# Side-chain swaps in a nanobody modelled against GlnR

The starting design was a 121-residue nanobody directed at GlnR, a bacterial helix-turn-helix transcriptional regulator.

Target sequence: MSLSKITAHMVKIDPDMPLYSIGVVEDILGIPQRILRTYEEKGVIRPSRSDTNRRLYSQTDLSKIQYVHYLTHIKKVNLSGVKEIFDLLGKIPAEAREIILAESEQEIQALSEEKKKILHEGAEDIEKEILTK

Starting nanobody: QVQLQESGGGLVQAGGSLRLSCAASRSLSINTTMNWYRQPPGMQRELVATIIVDNIANYADSVKGRFTISRDRARNTVYLQMNSLKPEDTGVYYCNADRTWPFGPDTYEYWGQGTQVTVSS

The predicted pose of the binder on its target:
């Protein structure tokens, strides 16, 4: 192992390191904690647990959550469809996957704060259909 | 594709300061880690600073307390504020972005062309 690889490892932040509590994730992404818990309950997102059994999310988890939420709440894909989309995405080249992710992020950034709020308010019946099927 | 462009390098006296900038050609996603590397003359490139979402940052021991990495998402720009510069800080400074595909081990890296920093005694 070269010295430069050892030095880089000591400085770099592992993208899978559990860092963020569920409340911080909600603040960063604007996604209610009830939805975050549902993603875990349905096996789409699997956060780590702290010594006190609190959920801790990584940088990779944030990226996963943002894309899952885009599919469920903007594209109206149920969780079964989300899993199928992930299987298909695993079969295409990495550059194509990056373009797809970047497009979803552009759509999210284009949403006004009012539209982001509407995605979650008064939509319980629609969410039950999307998040349970 | 993302293109990274560094600026702000130059010649500076020991004890002085410089601020490096790294402009990205498009908005960078939440899963992007931004890094500064440097390559001293005749030596291997080394990681100097890293920053992820929520301004969580880490630094090489040799620059802790003197260098600060920061990120302006609105401008798609990452900065390296370098204070109390030493001749040992001389080198080419490279901006680097790491992107991780959220559902697999794949990574994708982007590198800038580098900007020269020279610290005279």
């Amino acid at each position: 192992m070269s010295l430069s690889k050892i030095t880089a490892h000591m400085v770099k932040i592992d993208p899978d390191m559990p860092l963020y509590s569920i409340g911080v994730v909600e603040d960063i992404l604007g996604i209610p904690q009830r939805i975050l818990r549902t993603y875990e309950e349905k096996g789409v997102i699997r956060p780590s647990r702290s010594d006190t059994n609190r959920r801790l999310y990584s940088q990779t988890d944030l990226s996963k959550i943002q894309y899952v939420h885009y599919l469920t709440h903007i594209k109206k894909v149920n969780l079964s469809g989300v899993k199928e989309i992930f299987d298909l995405l695993g079969k295409i080249p990495a550059e194509a996957r990056e373009i797809i992710l970047a497009e979803s992020e552009q759509e999210i950034q284009a949403l006004s704060e009012e539209k982001k709020k509407i995605l979650h308010e008064g939509a319980e019946d629609i969410e039950k259909e999307i998040l349970t099927k | 594709q993302v293109q990274l462009q560094e600026s702000g390098g130059g010649l500076v006296q020991a004890g002085g300061s410089l601020r490096l900038s790294c402009a990205a050609s498009r908005s960078l996603s939440i899963n992007t880690t931004m890094n500064w590397y440097r390559q001293p003359p005749g030596m291997q490139r080394e990681l100097v600073a890293t920053i992820i979402v929520d301004n969580i940052a880490n630094y090489a021991d040799s620059v802790k307390g003197r260098f600060t990495i920061s990120r302006d998402r609105a401008r798609n720009t990452v900065y390296l504020q370098m204070n109390s510069l030493k001749p040992e800080d001389t080198g080419v400074y490279y901006c680097n972005a790491d992107r991780t595909w959220p559902f697999g081990p794949d990574t994708y890296e982007y590198w800038g062309q580098g900007t020269q920093v020279t610290v005279s005694s």

Numbering is sequential along each chain rather than by an antibody scheme. The binder's CDR1 lay against target Gln59 and Ser63, while CDR2 covered target Ile13, Tyr20 and Ile28. CDR3 set aromatic rings against target Tyr67, Phe86, Leu89 and Leu101 and formed salt bridges with target Lys12, Arg97 and Glu98.

All structures and binding effects described here were computed, not measured in a laboratory. Each candidate was built on the best design so far, called the template.

## 1. N31G

In CDR1, Asn31 touched target Ser63 and hydrogen-bonded through its backbone to Gln59. Against the starting design, the variant won on predicted affinity and became the template. Gly31 kept the backbone bond, and binder Ser29 gained hydrogen bonds to target Glu98. Removing the side chain probably let the loop settle more comfortably against the helices.

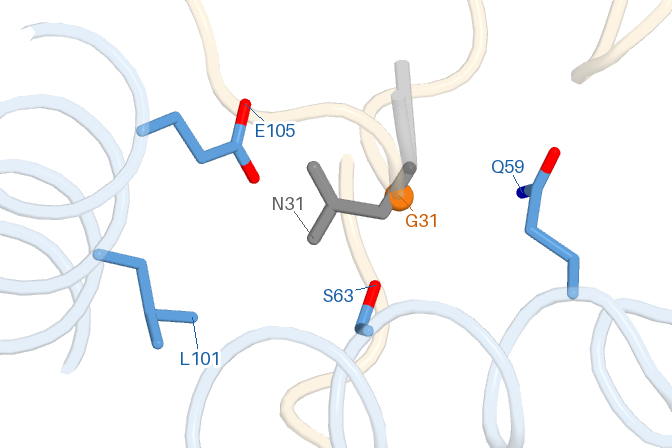
N31G beside target Gln59, Ser63, Leu101 and Glu105, with the old side chain gray, the new one orange and target residues blue. Dashes in these pictures mark polar contacts in a single prediction; the text follows the consensus of the predictions, so the two can differ.

## 2. S27Q/Y110R

Ser27 in CDR1 rested against target Gln106, and Tyr110 in CDR3 against target Glu95. Predicted binding was greatly diminished. Neither new residue held a contact, the pose shifted, and binder Gly31 lost its bond to target Gln59. Despite its acidic surroundings, arginine apparently could not replace the ring, though either swap may have contributed.

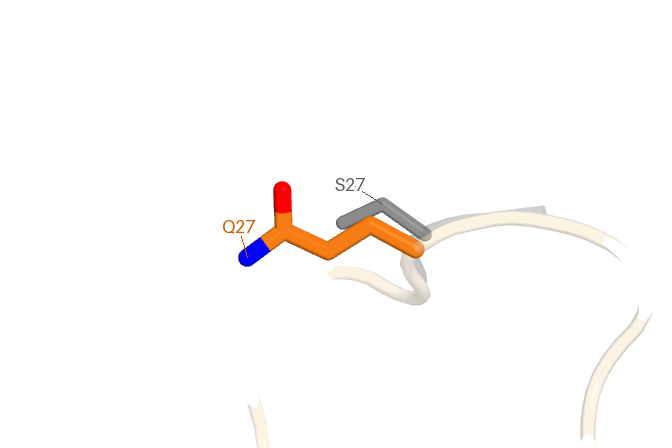
S27Q, with the old binder laid onto the new pose and no target residue close enough to draw.

## 3. V53P/R99G

Val53 in CDR2 touched target Tyr20, Ile28, Gln59 and Leu62. Arg99 in CDR3 bonded to target Ser63 and formed a salt bridge with Glu98. The pair boosted predicted affinity, and both swaps were carried forward. Pro53 kept a backbone bond to target Tyr20 and contact with Gln59 and Leu62. Gly99 made no lasting contact, but binder Ile30 reached target Ile28 and Leu29. Proline may have stiffened CDR2, or glycine made room for CDR1.

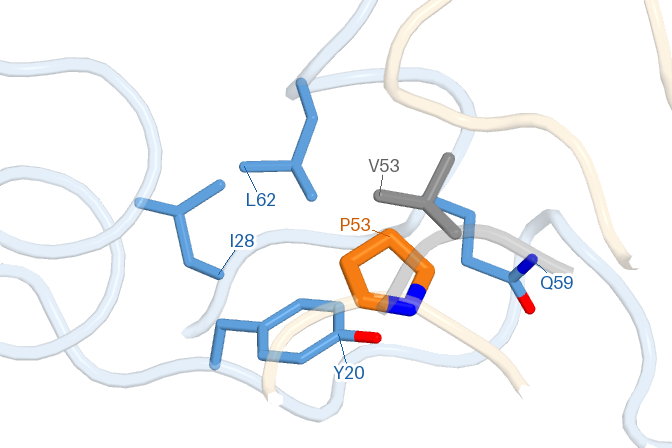
V53P with target Tyr20, Ile28, Gln59 and Leu62.

## 4. W101Y

Trp101 in CDR3 lay against target Glu98 and Leu101. The candidate tied with the template on predicted affinity and was not kept. Tyr101 touched target Ala94 and Glu98, hydrogen-bonding to the latter, which perhaps offset the lost leucine contact.

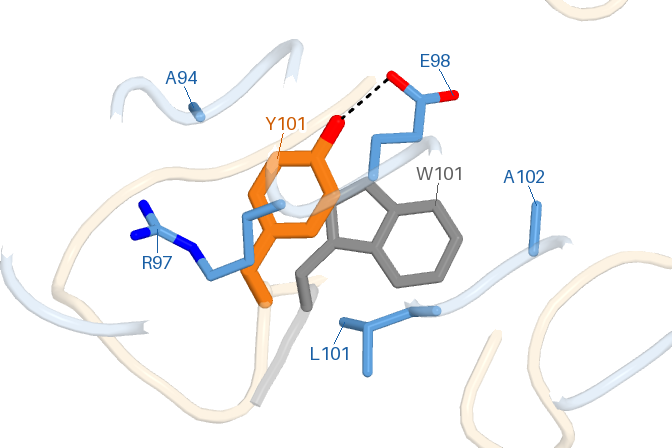
W101Y with target Ala94, Arg97, Glu98, Leu101 and Ala102.

## 5. S29N/G31A

In CDR1, Ser29 hydrogen-bonded to target Ser63, and the Gly31 backbone to Gln59 and Ser63. Modelled binding fell sharply. Asn29 bonded instead to target Gln66 and Glu105, while Ala31 pressed against Leu62 and Ser63 and lost its bond to that serine. Even a methyl group may have crowded this spot, although the swaps were not separated.

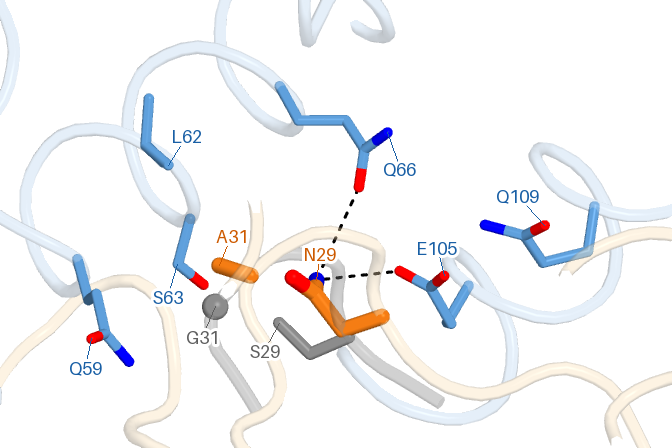
S29N/G31A with target Gln59, Leu62, Ser63, Gln66, Glu105 and Gln109.

## 6. D54W/Y59L

In CDR2, Asp54 contacted target Val24 and Ile28, while binder Tyr59 only grazed target Met10. The swaps severely compromised predicted affinity. Trp54 lay against target Ser63 instead, and Leu59 found no stable partner. The indole may have been too large for the original site, forcing a rearrangement.

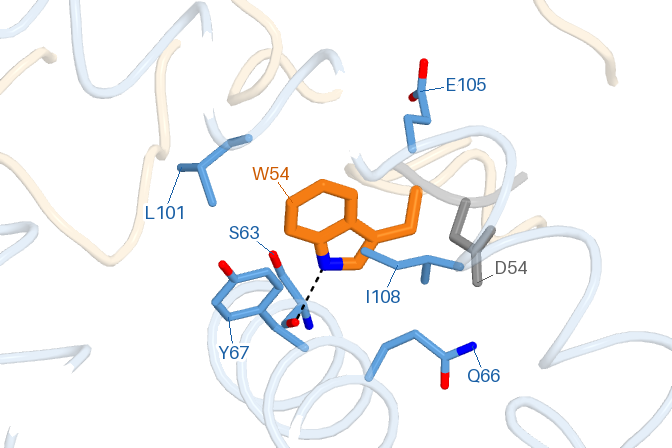
D54W, with the old binder laid onto the new pose, near target Ser63, Gln66, Tyr67, Leu101 and Glu105.

## 7. S29L/W101I

Binder Ser29 bonded to target Ser63, and binder Trp101 touched target Glu98 and Leu101. This candidate beat the template on predicted affinity and replaced it. The new leucine nestled against target Ser63, Leu101 and Ala102, and the isoleucine against Ala94, Arg97 and Glu98. Binder Ile30 also gained a backbone bond to target Glu105. The two aliphatic side chains plausibly shared this helix face well, but neither could be credited alone.

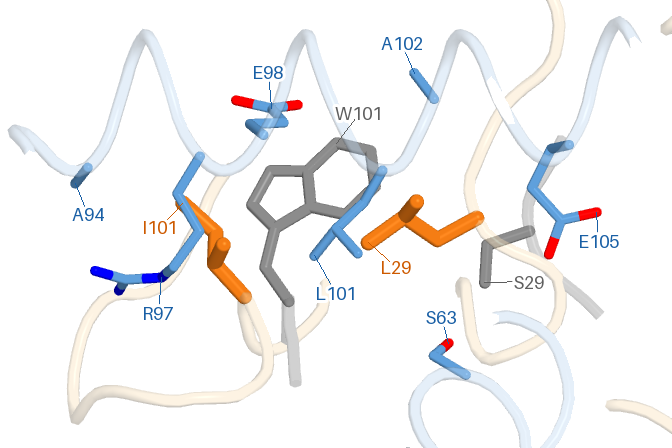
S29L/W101I with target Ser63, Ala94, Arg97, Glu98, Leu101, Ala102 and Glu105.

## 8. S27Q/D98Y

Binder Ser27 touched target Glu105 and Gln106, and Asp98 in CDR3 formed a salt bridge with target Lys12. Predicted binding was preserved, and the template stayed. Gln27 kept the same partners. Tyr98 lay along target Lys12, Ile13 and Pro15 and bonded to the Ile13 backbone, while binder Glu109 took over the salt bridge, probably compensating. This tolerance of Gln27 cast suspicion on Y110R in candidate 2.

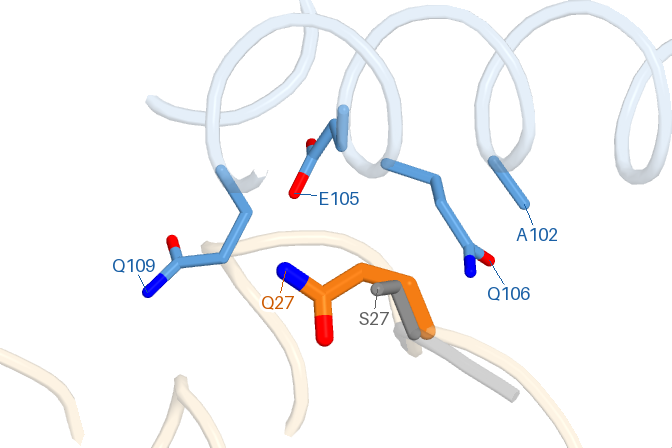
S27Q with target Ala102, Glu105, Gln106 and Gln109.

## 9. Y110G

Binder Tyr110 both leaned on and hydrogen-bonded to target Glu98. This single swap badly compromised predicted affinity. Gly110 held no contact, and distant interactions disappeared, including the bond from binder Gly31 to target Gln59. The tyrosine therefore seemed to steady the wider interface.

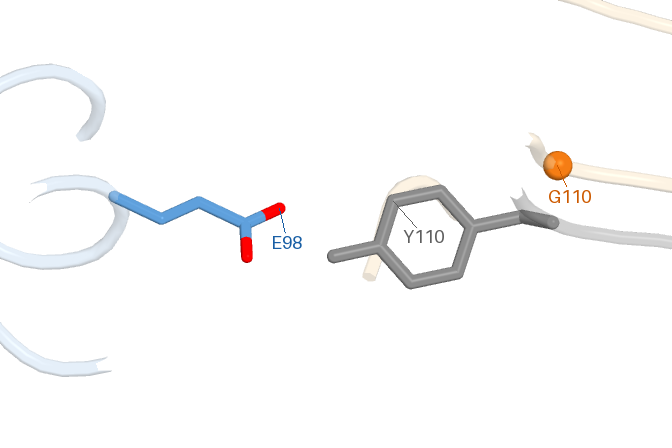
Y110G with target Glu98.

## 10. G31K/P53A

Binder Gly31 bonded to target Gln59 and Ser63, while binder Pro53 touched target Ile28, Gln59 and Leu62 and bonded to Tyr20. The candidate lost heavily to the template on predicted affinity. Lys31 reached target Ile28 and Gln66 but made neither backbone bond, and Ala53 retained only Tyr20. Binder Ile30 lost contact with target Leu29, Leu62 and Ser63, suggesting that CDR1 had been pushed out of place.

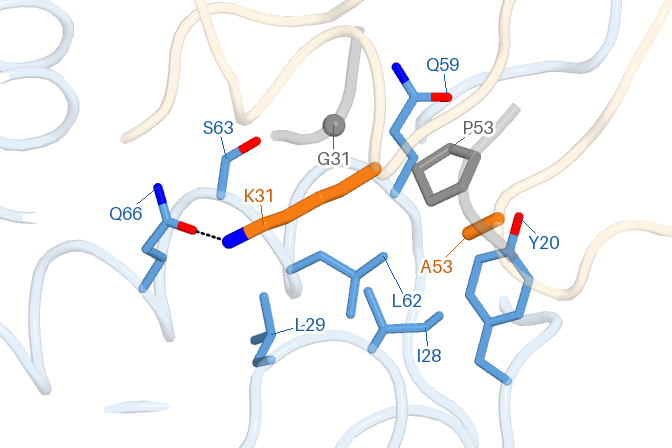
G31K/P53A with target Tyr20, Ile28, Leu29, Gln59, Leu62, Ser63 and Gln66.

## 11. L29K/G31V

Binder Leu29 sat against target Ser63, Leu101 and Ala102, near the backbone bonds from binder Gly31 to target Gln59 and Ser63. Computed binding was strongly diminished. Lys29 formed a salt bridge with target Glu98, while Val31 met Leu62 and Ser63 without either backbone bond. The new charge pair apparently could not make up for the lost close fit.

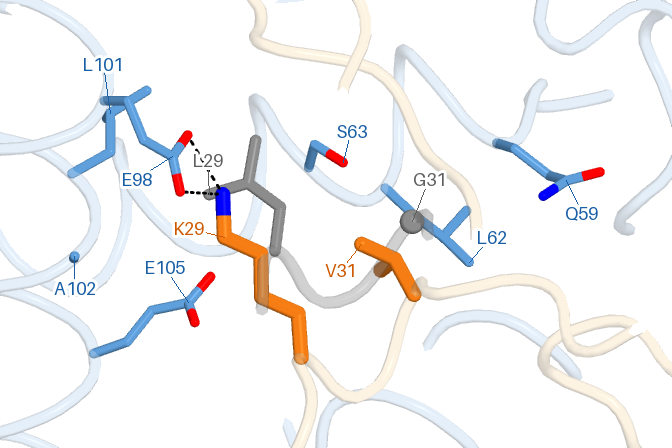
L29K/G31V with target Gln59, Leu62, Ser63, Glu98, Leu101, Ala102 and Glu105.

## 12. T50W

Thr50 in CDR2 touched target Met10. The swap left predicted affinity essentially unchanged and was not adopted. Trp50 kept that contact, added target Ile13 and bonded to the Val11 backbone. This target loop evidently had room for bulk, but the contacts did not explain the lack of gain.

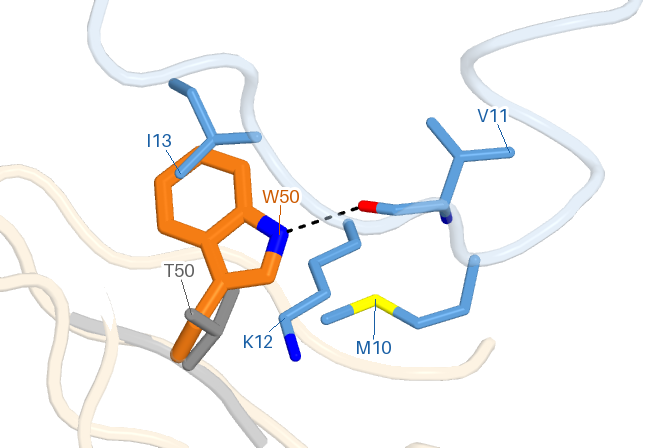
T50W with target Met10, Val11, Lys12 and Ile13.

## 13. D98P/G104A

In CDR3, Asp98 paired with target Lys12, and Gly104 brushed target Arg97. The candidate fell far behind the template on predicted affinity. It could not be placed reliably, so its contacts were unknown. Since tyrosine had been tolerated at binder position 98, backbone restriction by either swap seemed a likelier cause than lost charge.

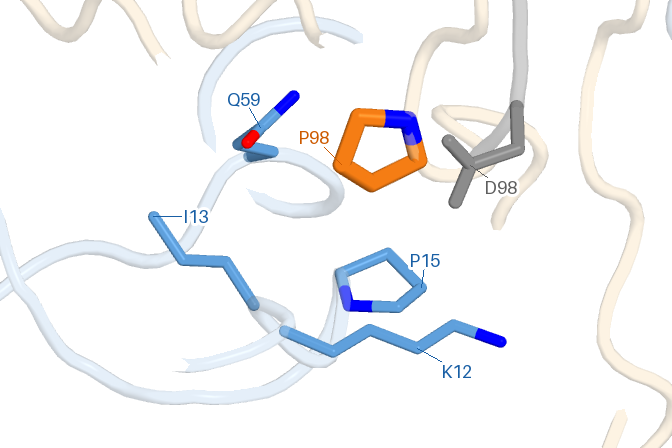
D98P with target Lys12, Ile13, Pro15 and Gln59.

## 14. P102V/D106Y

In CDR3, Pro102 touched target Ser63, Lys64 and Leu101 and bonded through its backbone to Arg97. Binder Asp106 contacted target Ala94 and formed a salt bridge with Arg97. Predicted binding dropped steeply, and the pose was too uncertain to interpret. Losing the proline's rigidity, the aspartate's charge or both may have unseated the loop.

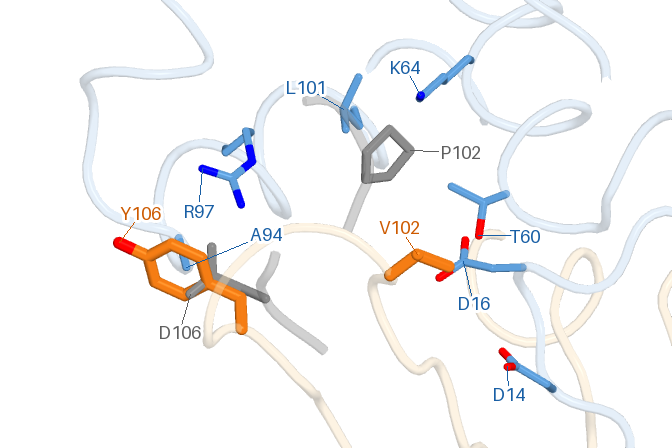
P102V/D106Y, with the variant laid onto the earlier design's pose, near target Thr60, Lys64, Ala94, Arg97 and Leu101.

## 15. N35D/I52V

Asn35 in CDR1 made marginal contact with target Lys12, and Ile52 in CDR2 rested on target Gln59. The swaps compromised predicted affinity. Asp35 formed no lasting pair with the lysine, Val52 only skimmed target Tyr20 and Gln59, and binder Pro53 lost its bond to Tyr20. The shorter valine may have loosened CDR2, though it was not tried alone.

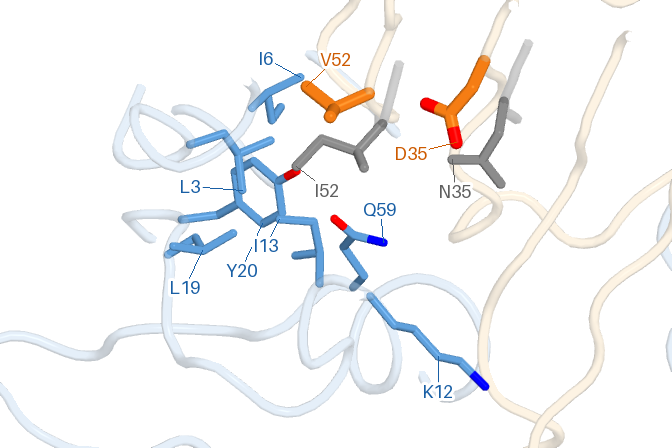
N35D/I52V with target Lys12, Ile13, Leu19, Tyr20 and Gln59.

## 16. L29F/G31I

Binder Leu29 contacted target Ser63, Leu101 and Ala102, and binder Gly31 bonded to target Gln59 and Ser63. Against the template, the candidate lost by a wide margin on predicted affinity. Phe29 found no steady partner, and Ile31 met target Leu62 and Ser63 without the backbone bonds. Binder Ile30 lost target Leu29 and Leu62, again suggesting that added bulk displaced CDR1.

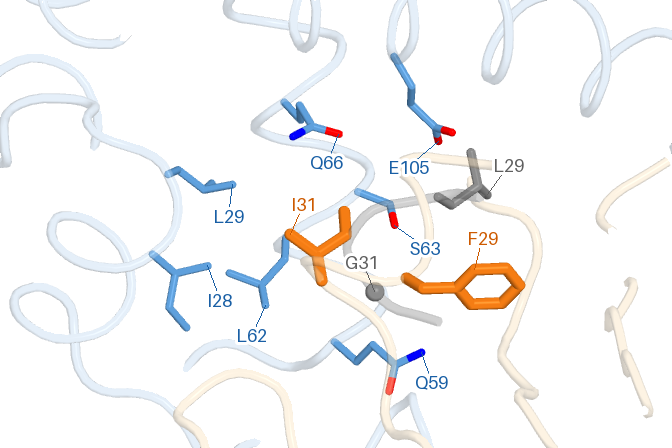
L29F/G31I with target Ile28, Leu29, Gln59, Leu62, Ser63, Gln66 and Glu105.

## 17. F103W

Phe103 in CDR3 occupied a largely hydrophobic pocket of target Lys64, Tyr67, Phe86, Leu89 and Leu101. Predicted binding was preserved, and the template was retained. Trp103 kept these partners and added target Val68, but binder Ile30 lost its hold on target Glu105, perhaps cancelling any benefit.

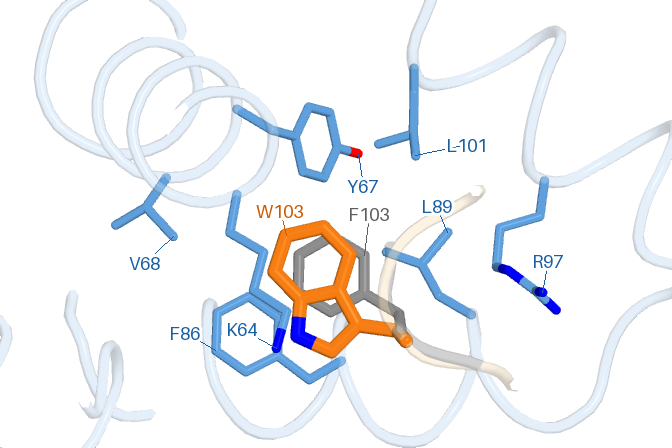
F103W with target Lys64, Tyr67, Val68, Phe86, Leu89, Arg97 and Leu101.

## The final design and the target's preferences

Candidate 7, carrying S29L/N31G/V53P/R99G/W101I, was the best overall. Its interface was modelled with confidence, and its predicted binding far exceeded that of the starting design.

Final nanobody: QVQLQESGGGLVQAGGSLRLSCAASRSLLIGTTMNWYRQPPGMQRELVATIIPDNIANYADSVKGRFTISRDRARNTVYLQMNSLKPEDTGVYYCNADGTIPFGPDTYEYWGQGTQVTVSS

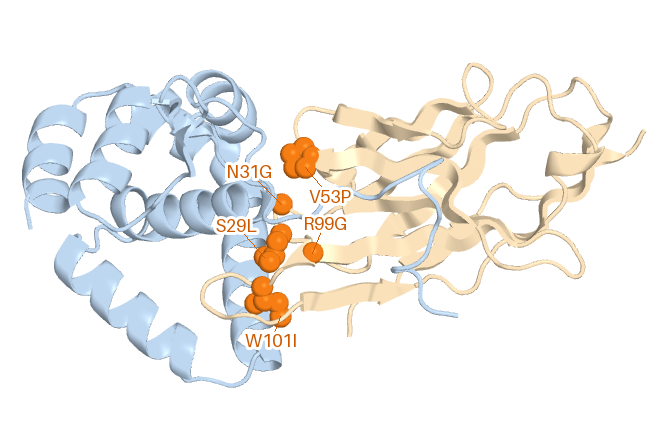
The final complex, with the target pale blue, the binder pale orange and side chains that differ from the start as orange spheres.

The predictions favored a close-fitting CDR1, with binder Leu29 against target Leu101 and Ala102, binder Ile30 against target Ile28, Leu29 and Leu62, and glycine at binder position 31, its backbone bonded to target Gln59 and Ser63. Every candidate replacing that glycine fared much worse, although each carried a second swap. In CDR2, they favored compact nonpolar residues, Ile52 and Pro53, beside target Gln59.

In CDR3, the favored arrangement combined Gly99 and Ile101, an aromatic ring at 103 in the pocket around target Tyr67 and Phe86, and Tyr110 against target Glu98. Binder Pro102 and Asp106, both engaging target Arg97, appeared worth keeping.

Extra bulk at binder positions 50 and 103 was tolerated without predicted gain. The predictions argued against removing the tyrosine at 110 and, less directly because the swaps were paired, against any side chain at 31, lysine or phenylalanine at 29, tryptophan at 54, and backbone restriction at 98 or 104.